# Minibinder variants against a Vibrio RiboL-PSP-HEPN domain-containing protein

Target sequence: MESSAKQGFRFARFMRLLPVGEDKVLVVLKGHLLIEELLSDILTLHLSLDNPLGIKITNNMMFAKKLELCWALSKSTELPDEFWVAIKKLNTIRNKYSHNISPSGIDVTIQDFTCEVERLDPFGYIKDGGDSKFEISISCLYIMLNEQLGALRNS

Starting binder sequence: SEKEAEKLLERMKKFVLGNYVYVKEKHKGNVKKIRKDLFKAFLKQMKKEGVKLSEKDLKEIFNLLFDALGNADSEKDMLEALDKALDIIKKAS

Predicted starting complex, target first:
Amino acid sequence: MESSAKQGFRFARFMRLLPVGEDKVLVVLKGHLLIEELLSDILTLHLSLDNPLGIKITNNMMFAKKLELCWALSKSTELPDEFWVAIKKLNTIRNKYSHNISPSGIDVTIQDFTCEVERLDPFGYIKDGGDSKFEISISCLYIMLNEQLGALRNS
Amino acid sequence: SEKEAEKLLERMKKFVLGNYVYVKEKHKGNVKKIRKDLFKAFLKQMKKEGVKLSEKDLKEIFNLLFDALGNADSEKDMLEALDKALDIIKKAS
Repeated sequence: MESSAKQGFRFARFMRLLPVGEDKVLVVLKGHLLIEELLSDILTLHLSLDNPLGIKITNNMMFAKKLELCWALSKSTELPDEFWVAIKKLNTIRNKYSHNISPSGIDVTIQDFTCEVERLDPFGYIKDGGDSKFEISISCLYIMLNEQLGALRNS
Repeated sequence: SEKEAEKLLERMKKFVLGNYVYVKEKHKGNVKKIRKDLFKAFLKQMKKEGVKLSEKDLKEIFNLLFDALGNADSEKDMLEALDKALDIIKKAS
């Protein structure tokens, strides 16, 4: 079982760790790591039910694989396919920045990502986000995934 | 009832969390501006929902939640803030 305090603390930690007014490279690297923590926790929860091989979810597993597995298992959750597509787009942005500080077409790729998250936005804040749409979009995904983790632990 | 107080606190927490994301980015992390703007939105929403708490109690609850989001170093710190806020709701109802 997971308390409201535990969910609240995870979010408080996220908000302190996610950069404000910083380089988009730093924002995506930290945001991607923070989202990966939640993906790992979701997979660990699923394995806790029956794990005869004793498999552990570690940092050696690729983000893309964690995402694929969480998405495949998501039929027991309320998150739509568009949510997982948005996480996949975030991973694409992070991978582009890992190869180049100034990837060609990155602004269009980021805009595509923020538009996708805007359609999911439970609070309606991304449309008015101005220069901060990227950070707000990452934060919205974190909130949704954090709530889903809590719901899964309490089911 | 106690369950109604817990549900109200959970709604308050969700409202503060969701709006904190936007207000933090809007004010570039300026805590003073964030607190002021977010409390104004919180108070307006609580009045819209017909919450029967005084503005003084709403402000105290808000500050507990806001300070925990900014300053909690552990789940225990968050729990203490939520418990204090819940006590205020229970006493007022």

All structures and binding effects described here are computed, not measured.

1. As a result of p.Val21Leu, predicted affinity decreases, and the starting design is kept. Val21, in binder helix 1, sits against target Phe11, Met15, Ile136 and Ser139. Leucine keeps only Met15 and Ile136, and binder Lys24 and Glu25 also lose contacts, suggesting that the longer side chain fits this largely hydrophobic patch poorly.

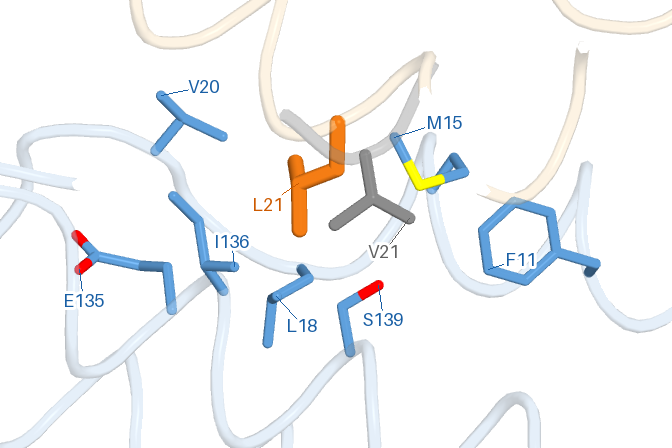
Edit p.Val21Leu, with the old side chain gray, the new one orange and target residues, including Phe11, Met15 and Ile136, blue. Dashes in these pictures mark polar contacts in a single prediction; the text follows the consensus of the predictions, so the two can differ.

2. What p.Gly70Val produces is tighter predicted binding, and the edit is carried forward. Gly70, in helix 3, only grazes target Arg16, whereas Val70 hydrogen-bonds to it through the binder backbone. Replacing flexible glycine may steady the backbone in a suitable position.

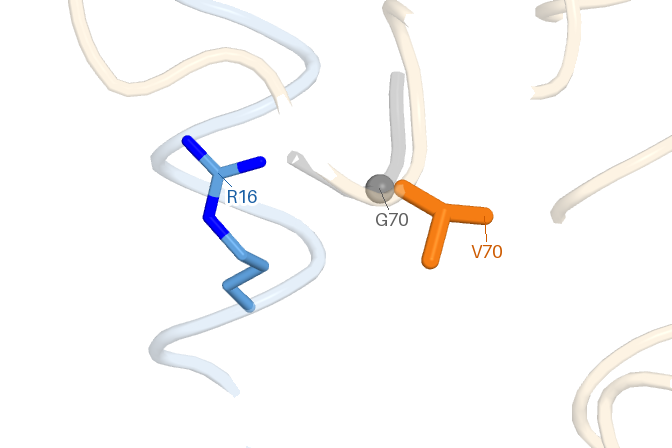
Edit p.Gly70Val beside target Arg16.

3. After p.Leu17Ile/p.Ala72Asp/p.Glu75Phe, the binder is expected to show a large loss in affinity relative to the best design so far. Beforehand, binder Leu17 touches target Phe11, the Ala72 backbone bonds to target Arg16, and Glu75 meets target Ser3, Ala5 and Lys6. The mutant cannot be placed reliably on the target, so contacts cannot explain the loss. All three edits are dropped.

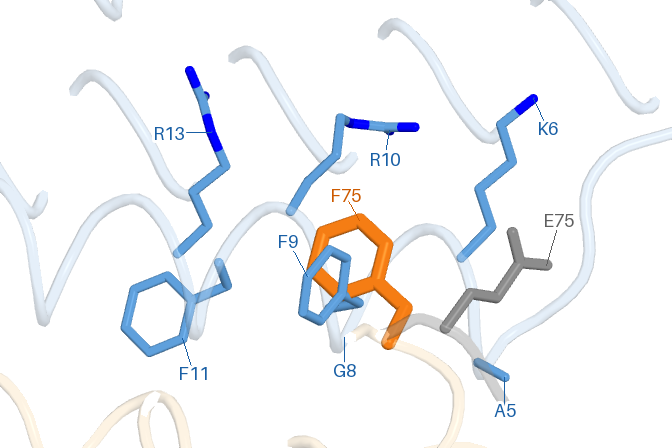
Edit p.Glu75Phe, with the mutant overlaid on the earlier design's pose, near target Ala5, Lys6 and Phe9.

4. For p.Glu25Asp/p.Asn71His/p.Ser74Asp, the takeaway is that modelled binding deteriorates sharply, and the edits are discarded. In helix 1, the shorter Asp25 keeps its hydrogen bond to target Ser132 and adds one to the Gly21 backbone, but no longer reaches Glu135 or Ile136. Binder Tyr22 also loses target Tyr125, while positions 71 and 74 stay marginal. The lost packing may outweigh the new contacts, though no edit is isolated.

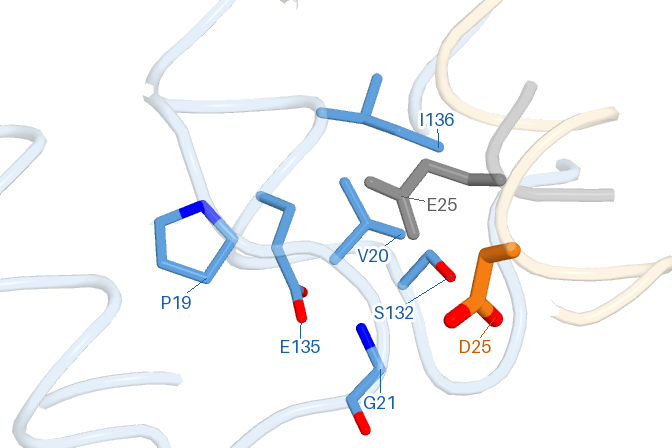
Edit p.Glu25Asp with target Gly21, Ser132, Glu135 and Ile136.

5. Against the best design so far, p.Glu75Phe is predicted to leave binding about the same, and it is not kept. This helix 4 position gives up a hydrogen bond to target Ser3 and adds packing against Glu2 and Phe9, apparently an even trade. This edit alone therefore does not account for mutant 3.

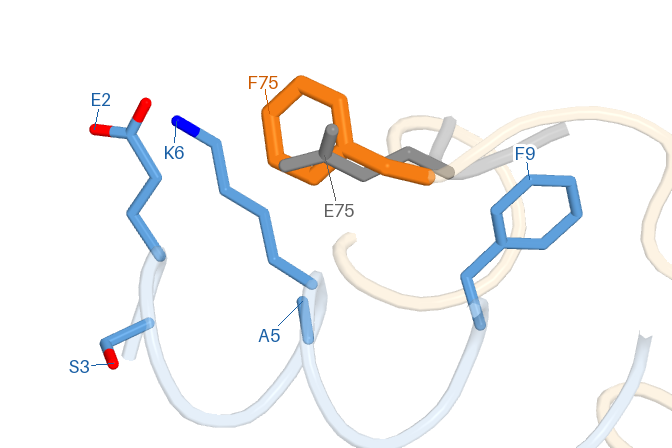
Edit p.Glu75Phe with target Glu2, Ser3, Ala5, Lys6 and Phe9.

6. As a result of p.Leu17Phe, computed affinity increases, and the edit is carried forward. Leu17, in helix 1, rests on target Phe11, and phenylalanine extends that contact to Gly8. Glycine has no side chain, so it plausibly leaves a hollow for the larger ring to fill. Binder Leu86 also picks up target Met1.

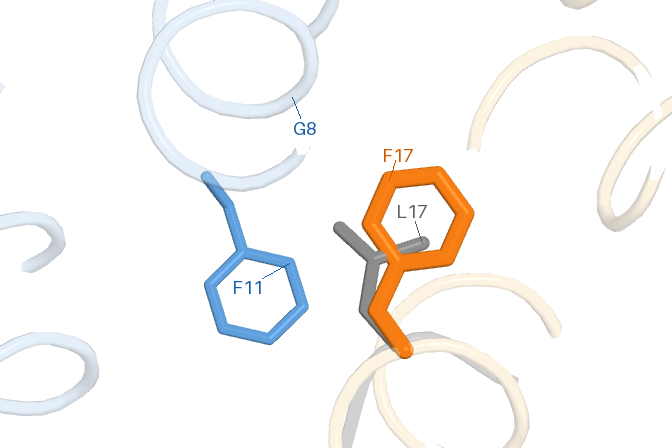
Edit p.Leu17Phe with target Gly8 and Phe11.

7. What p.Leu86Met produces is essentially unaltered predicted binding, so Leu86 stays. Both hydrophobic side chains lie against target Met1 from helix 4, and methionine finds no additional partner.

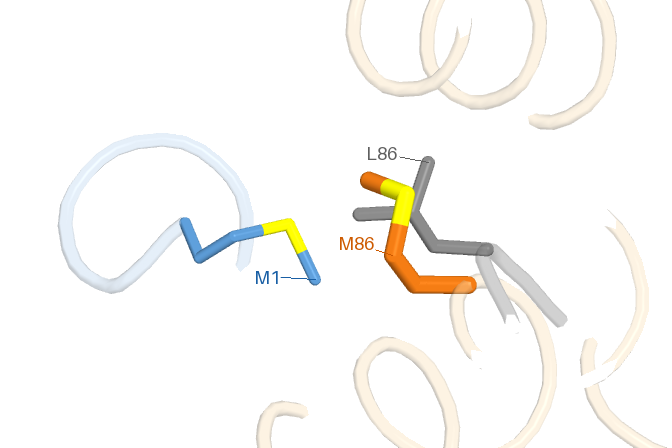
Edit p.Leu86Met beside target Met1.

8. After p.Val21Ala/p.Lys24Val/p.Ala72Tyr, the binder is expected to lose affinity relative to the best design so far, which is retained. Ala21 touches target Met15 but falls short of Phe11, Ile136 and Ser139. Val24 cannot make lysine's hydrogen bond to the target Met15 backbone and hardly reaches Val20. Loop residue 72 keeps its backbone bond to target Arg16, so the shortened helix 1 side chains are the likelier cause.

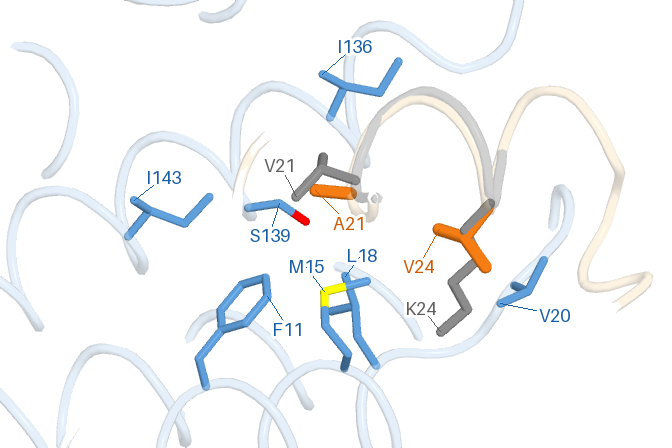
Edits p.Val21Ala/p.Lys24Val with target Phe11, Met15, Val20, Ile136 and Ser139.

9. The takeaway for p.Tyr22Ile is that predicted binding holds steady, and Tyr22 stays. At this helix 1 position, isoleucine retains target Tyr125 and lets go of Asp128, which suggests that the Asp128 contact contributes little.

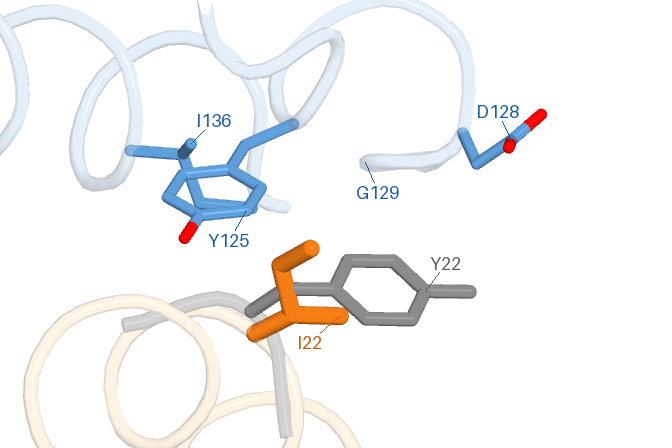
Edit p.Tyr22Ile with target Tyr125 and Asp128.

10. Against the best design so far, p.Lys24Val/p.Glu25Ile/p.Met78Val is predicted to give a poorer binder, and it is set aside. Val24 again lacks the bond to the target Met15 backbone. Ile25 gains target Val20 but loses Glu135 and the hydrogen bond to Ser132, and Val78, in helix 4, no longer covers target Gly8. Any of these losses could contribute.

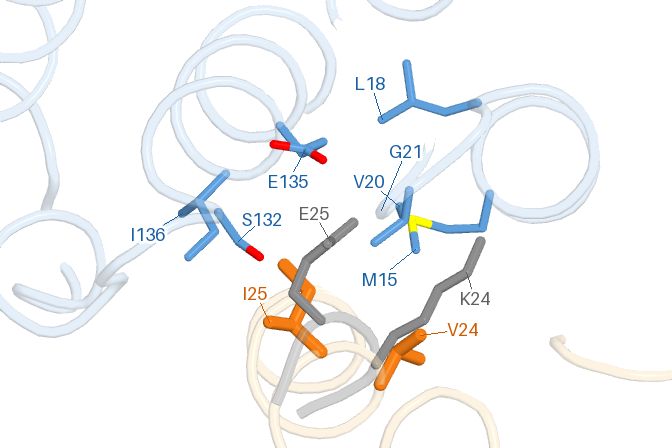
Edits p.Lys24Val/p.Glu25Ile with target Met15, Val20, Ser132 and Ile136.

11. With p.Ser1Gly/p.Tyr22Val/p.Leu69Asn, computed affinity holds, and the edits are not adopted. Binder residue 1 has no stable target contact either way. Val22 keeps target Tyr125 without Asp128, and Asn69, in helix 3, keeps target Phe11 without Ala12. Binder Lys24 may compensate by packing against target Met15 and bonding to the Leu18 backbone.

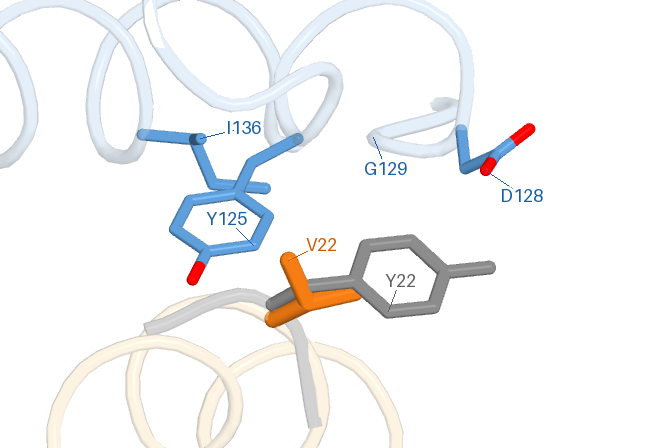
Edit p.Tyr22Val with target Tyr125 and Asp128.

12. What p.Leu9Ile produces is much the same modelled binding, so Leu9 remains. Either isomer contacts target Met1 from helix 1, and the branching appears to matter little.

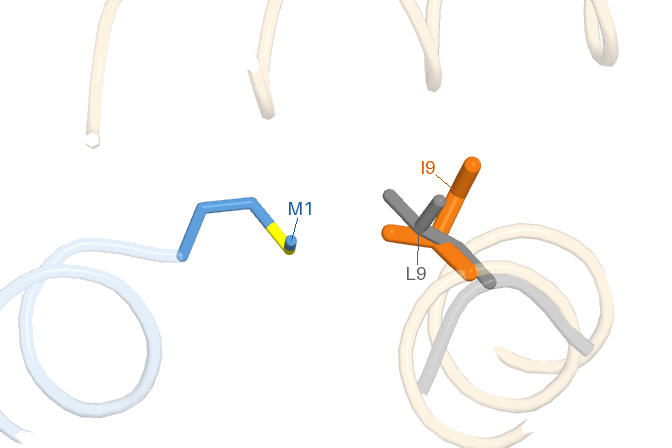
Edit p.Leu9Ile beside target Met1.

13. After p.Asn19Gln, expected affinity is on a par with the best design so far, which keeps Asn19. This helix 1 residue exchanges packing against target Tyr125 for a hydrogen bond to it from the binder backbone, with no evident net benefit.

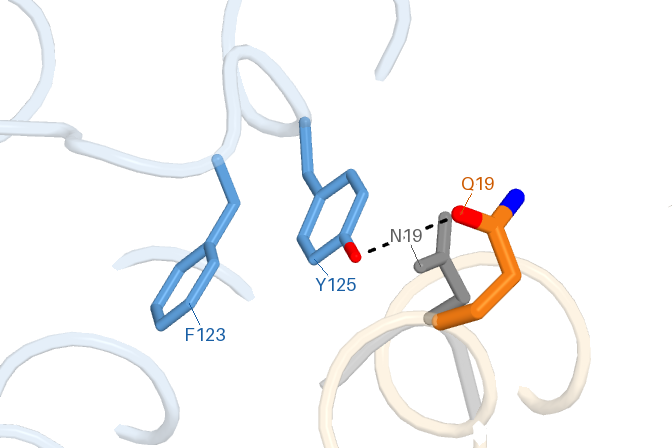
Edit p.Asn19Gln with target Phe123 and Tyr125.

14. For p.Leu86Val, the takeaway is that predicted binding holds steady, and the edit is not kept. The smaller valine still reaches target Met1. Together with mutant 7, this suggests that the position accepts hydrophobic side chains of various sizes.

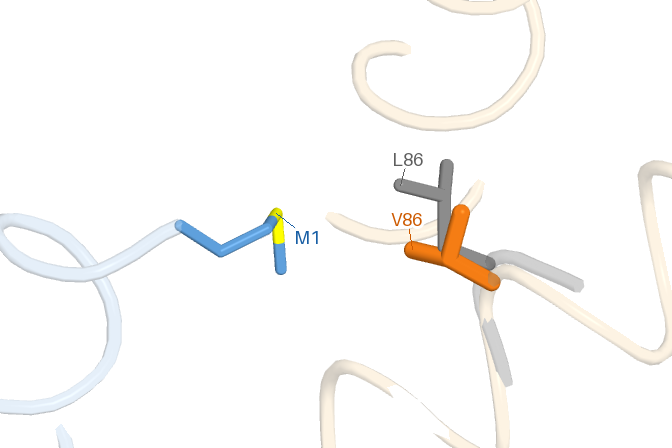
Edit p.Leu86Val beside target Met1.

15. Against the best design so far, p.Glu25Met/p.Leu69Phe/p.Asp83Glu is predicted to leave binding about unchanged, and it is not adopted. Met25 removes a negative charge near target Glu135 and gains Val20, but forfeits the hydrogen bond to Ser132. Phe69 adds target Met15 and a backbone bond to Arg16, while residue 83 only skims target Met1. The contacts do not settle why these additions bring no gain.

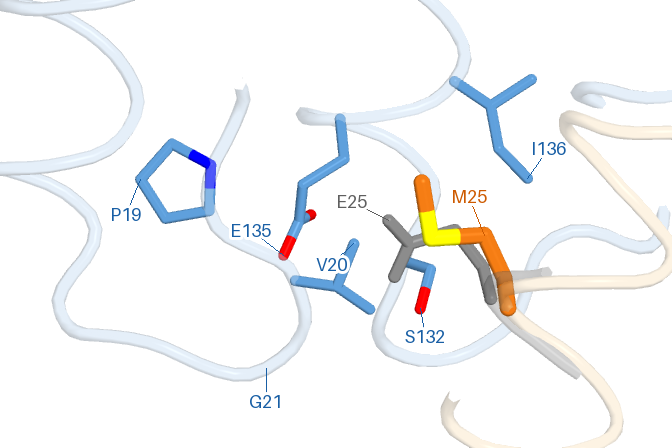
Edit p.Glu25Met with target Val20, Ser132, Glu135 and Ile136.

16. As a result of p.Glu25Tyr/p.Lys28Phe/p.Asp73Glu, predicted affinity increases, and all three edits are carried forward. Tyr25 preserves the packing against target Ser132, Glu135 and Ile136, adds Val20, and hydrogen-bonds to the Pro19 backbone in place of Ser132. It also removes the like charge beside target Glu135. Binder loop residues 28 and 73 remain at the fringe of the interface, so tyrosine is the likeliest contributor, although it is not tested alone.

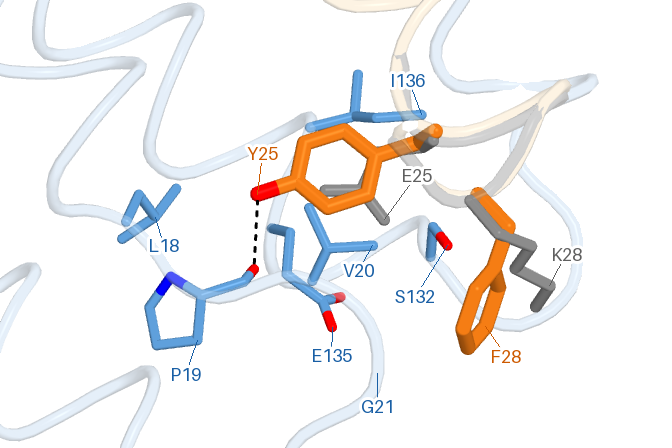
Edits p.Glu25Tyr/p.Lys28Phe with target Pro19, Val20, Ser132, Glu135 and Ile136.

17. What p.Tyr22Phe produces is practically unaltered computed binding, and Tyr22 stays. Both rings lie against target Tyr125 and Asp128, so the hydroxyl seems dispensable.

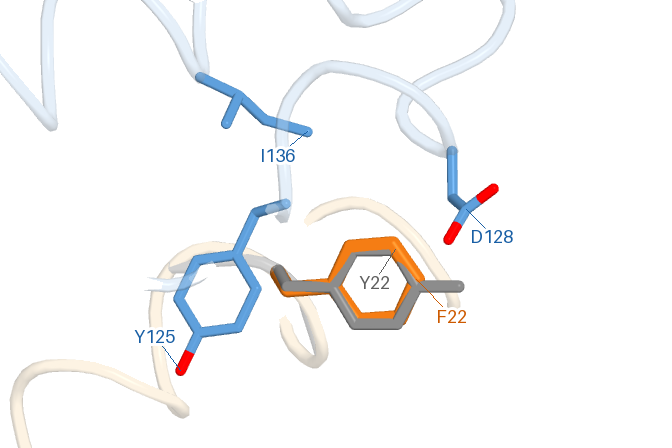
Edit p.Tyr22Phe with target Tyr125, Asp128 and Ile136.

The best design overall is mutant 16, which carries p.Leu17Phe/p.Glu25Tyr/p.Lys28Phe/p.Gly70Val/p.Asp73Glu. It is predicted to bind far better than the start, and its interface is modelled with confidence.

Final binder sequence: SEKEAEKLLERMKKFVFGNYVYVKYKHFGNVKKIRKDLFKAFLKQMKKEGVKLSEKDLKEIFNLLFDALVNAESEKDMLEALDKALDIIKKAS

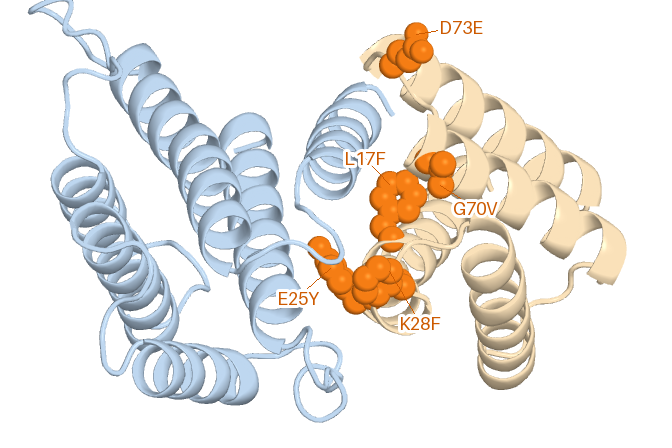
The final complex, with the target pale blue, the binder pale orange and side chains that differ from the start as orange spheres.

The predictions favor a binder whose helix 1 closely fits the hydrophobic surface around target Phe11, Met15 and Ile136. That means phenylalanine at binder position 17, over target Gly8 and Phe11, and compact valine at 21. The preferred design also has Lys24 and Tyr25, long side chains that both pack and hydrogen-bond to the target backbone, although the evidence for them comes from combined edits. Elsewhere, valine is favored over glycine at 70, where the backbone meets target Arg16, and Met78 covers target Ala5, Gly8 and Phe9.

Binder positions 9, 19, 22, 75 and 86 tolerate the single edits tried, with no predicted gain. The predictions argue against leucine at 21 and, less directly, against shortening the side chains at 21, 24, 25 or 78. They also disfavor the combination p.Leu17Ile/p.Ala72Asp/p.Glu75Phe.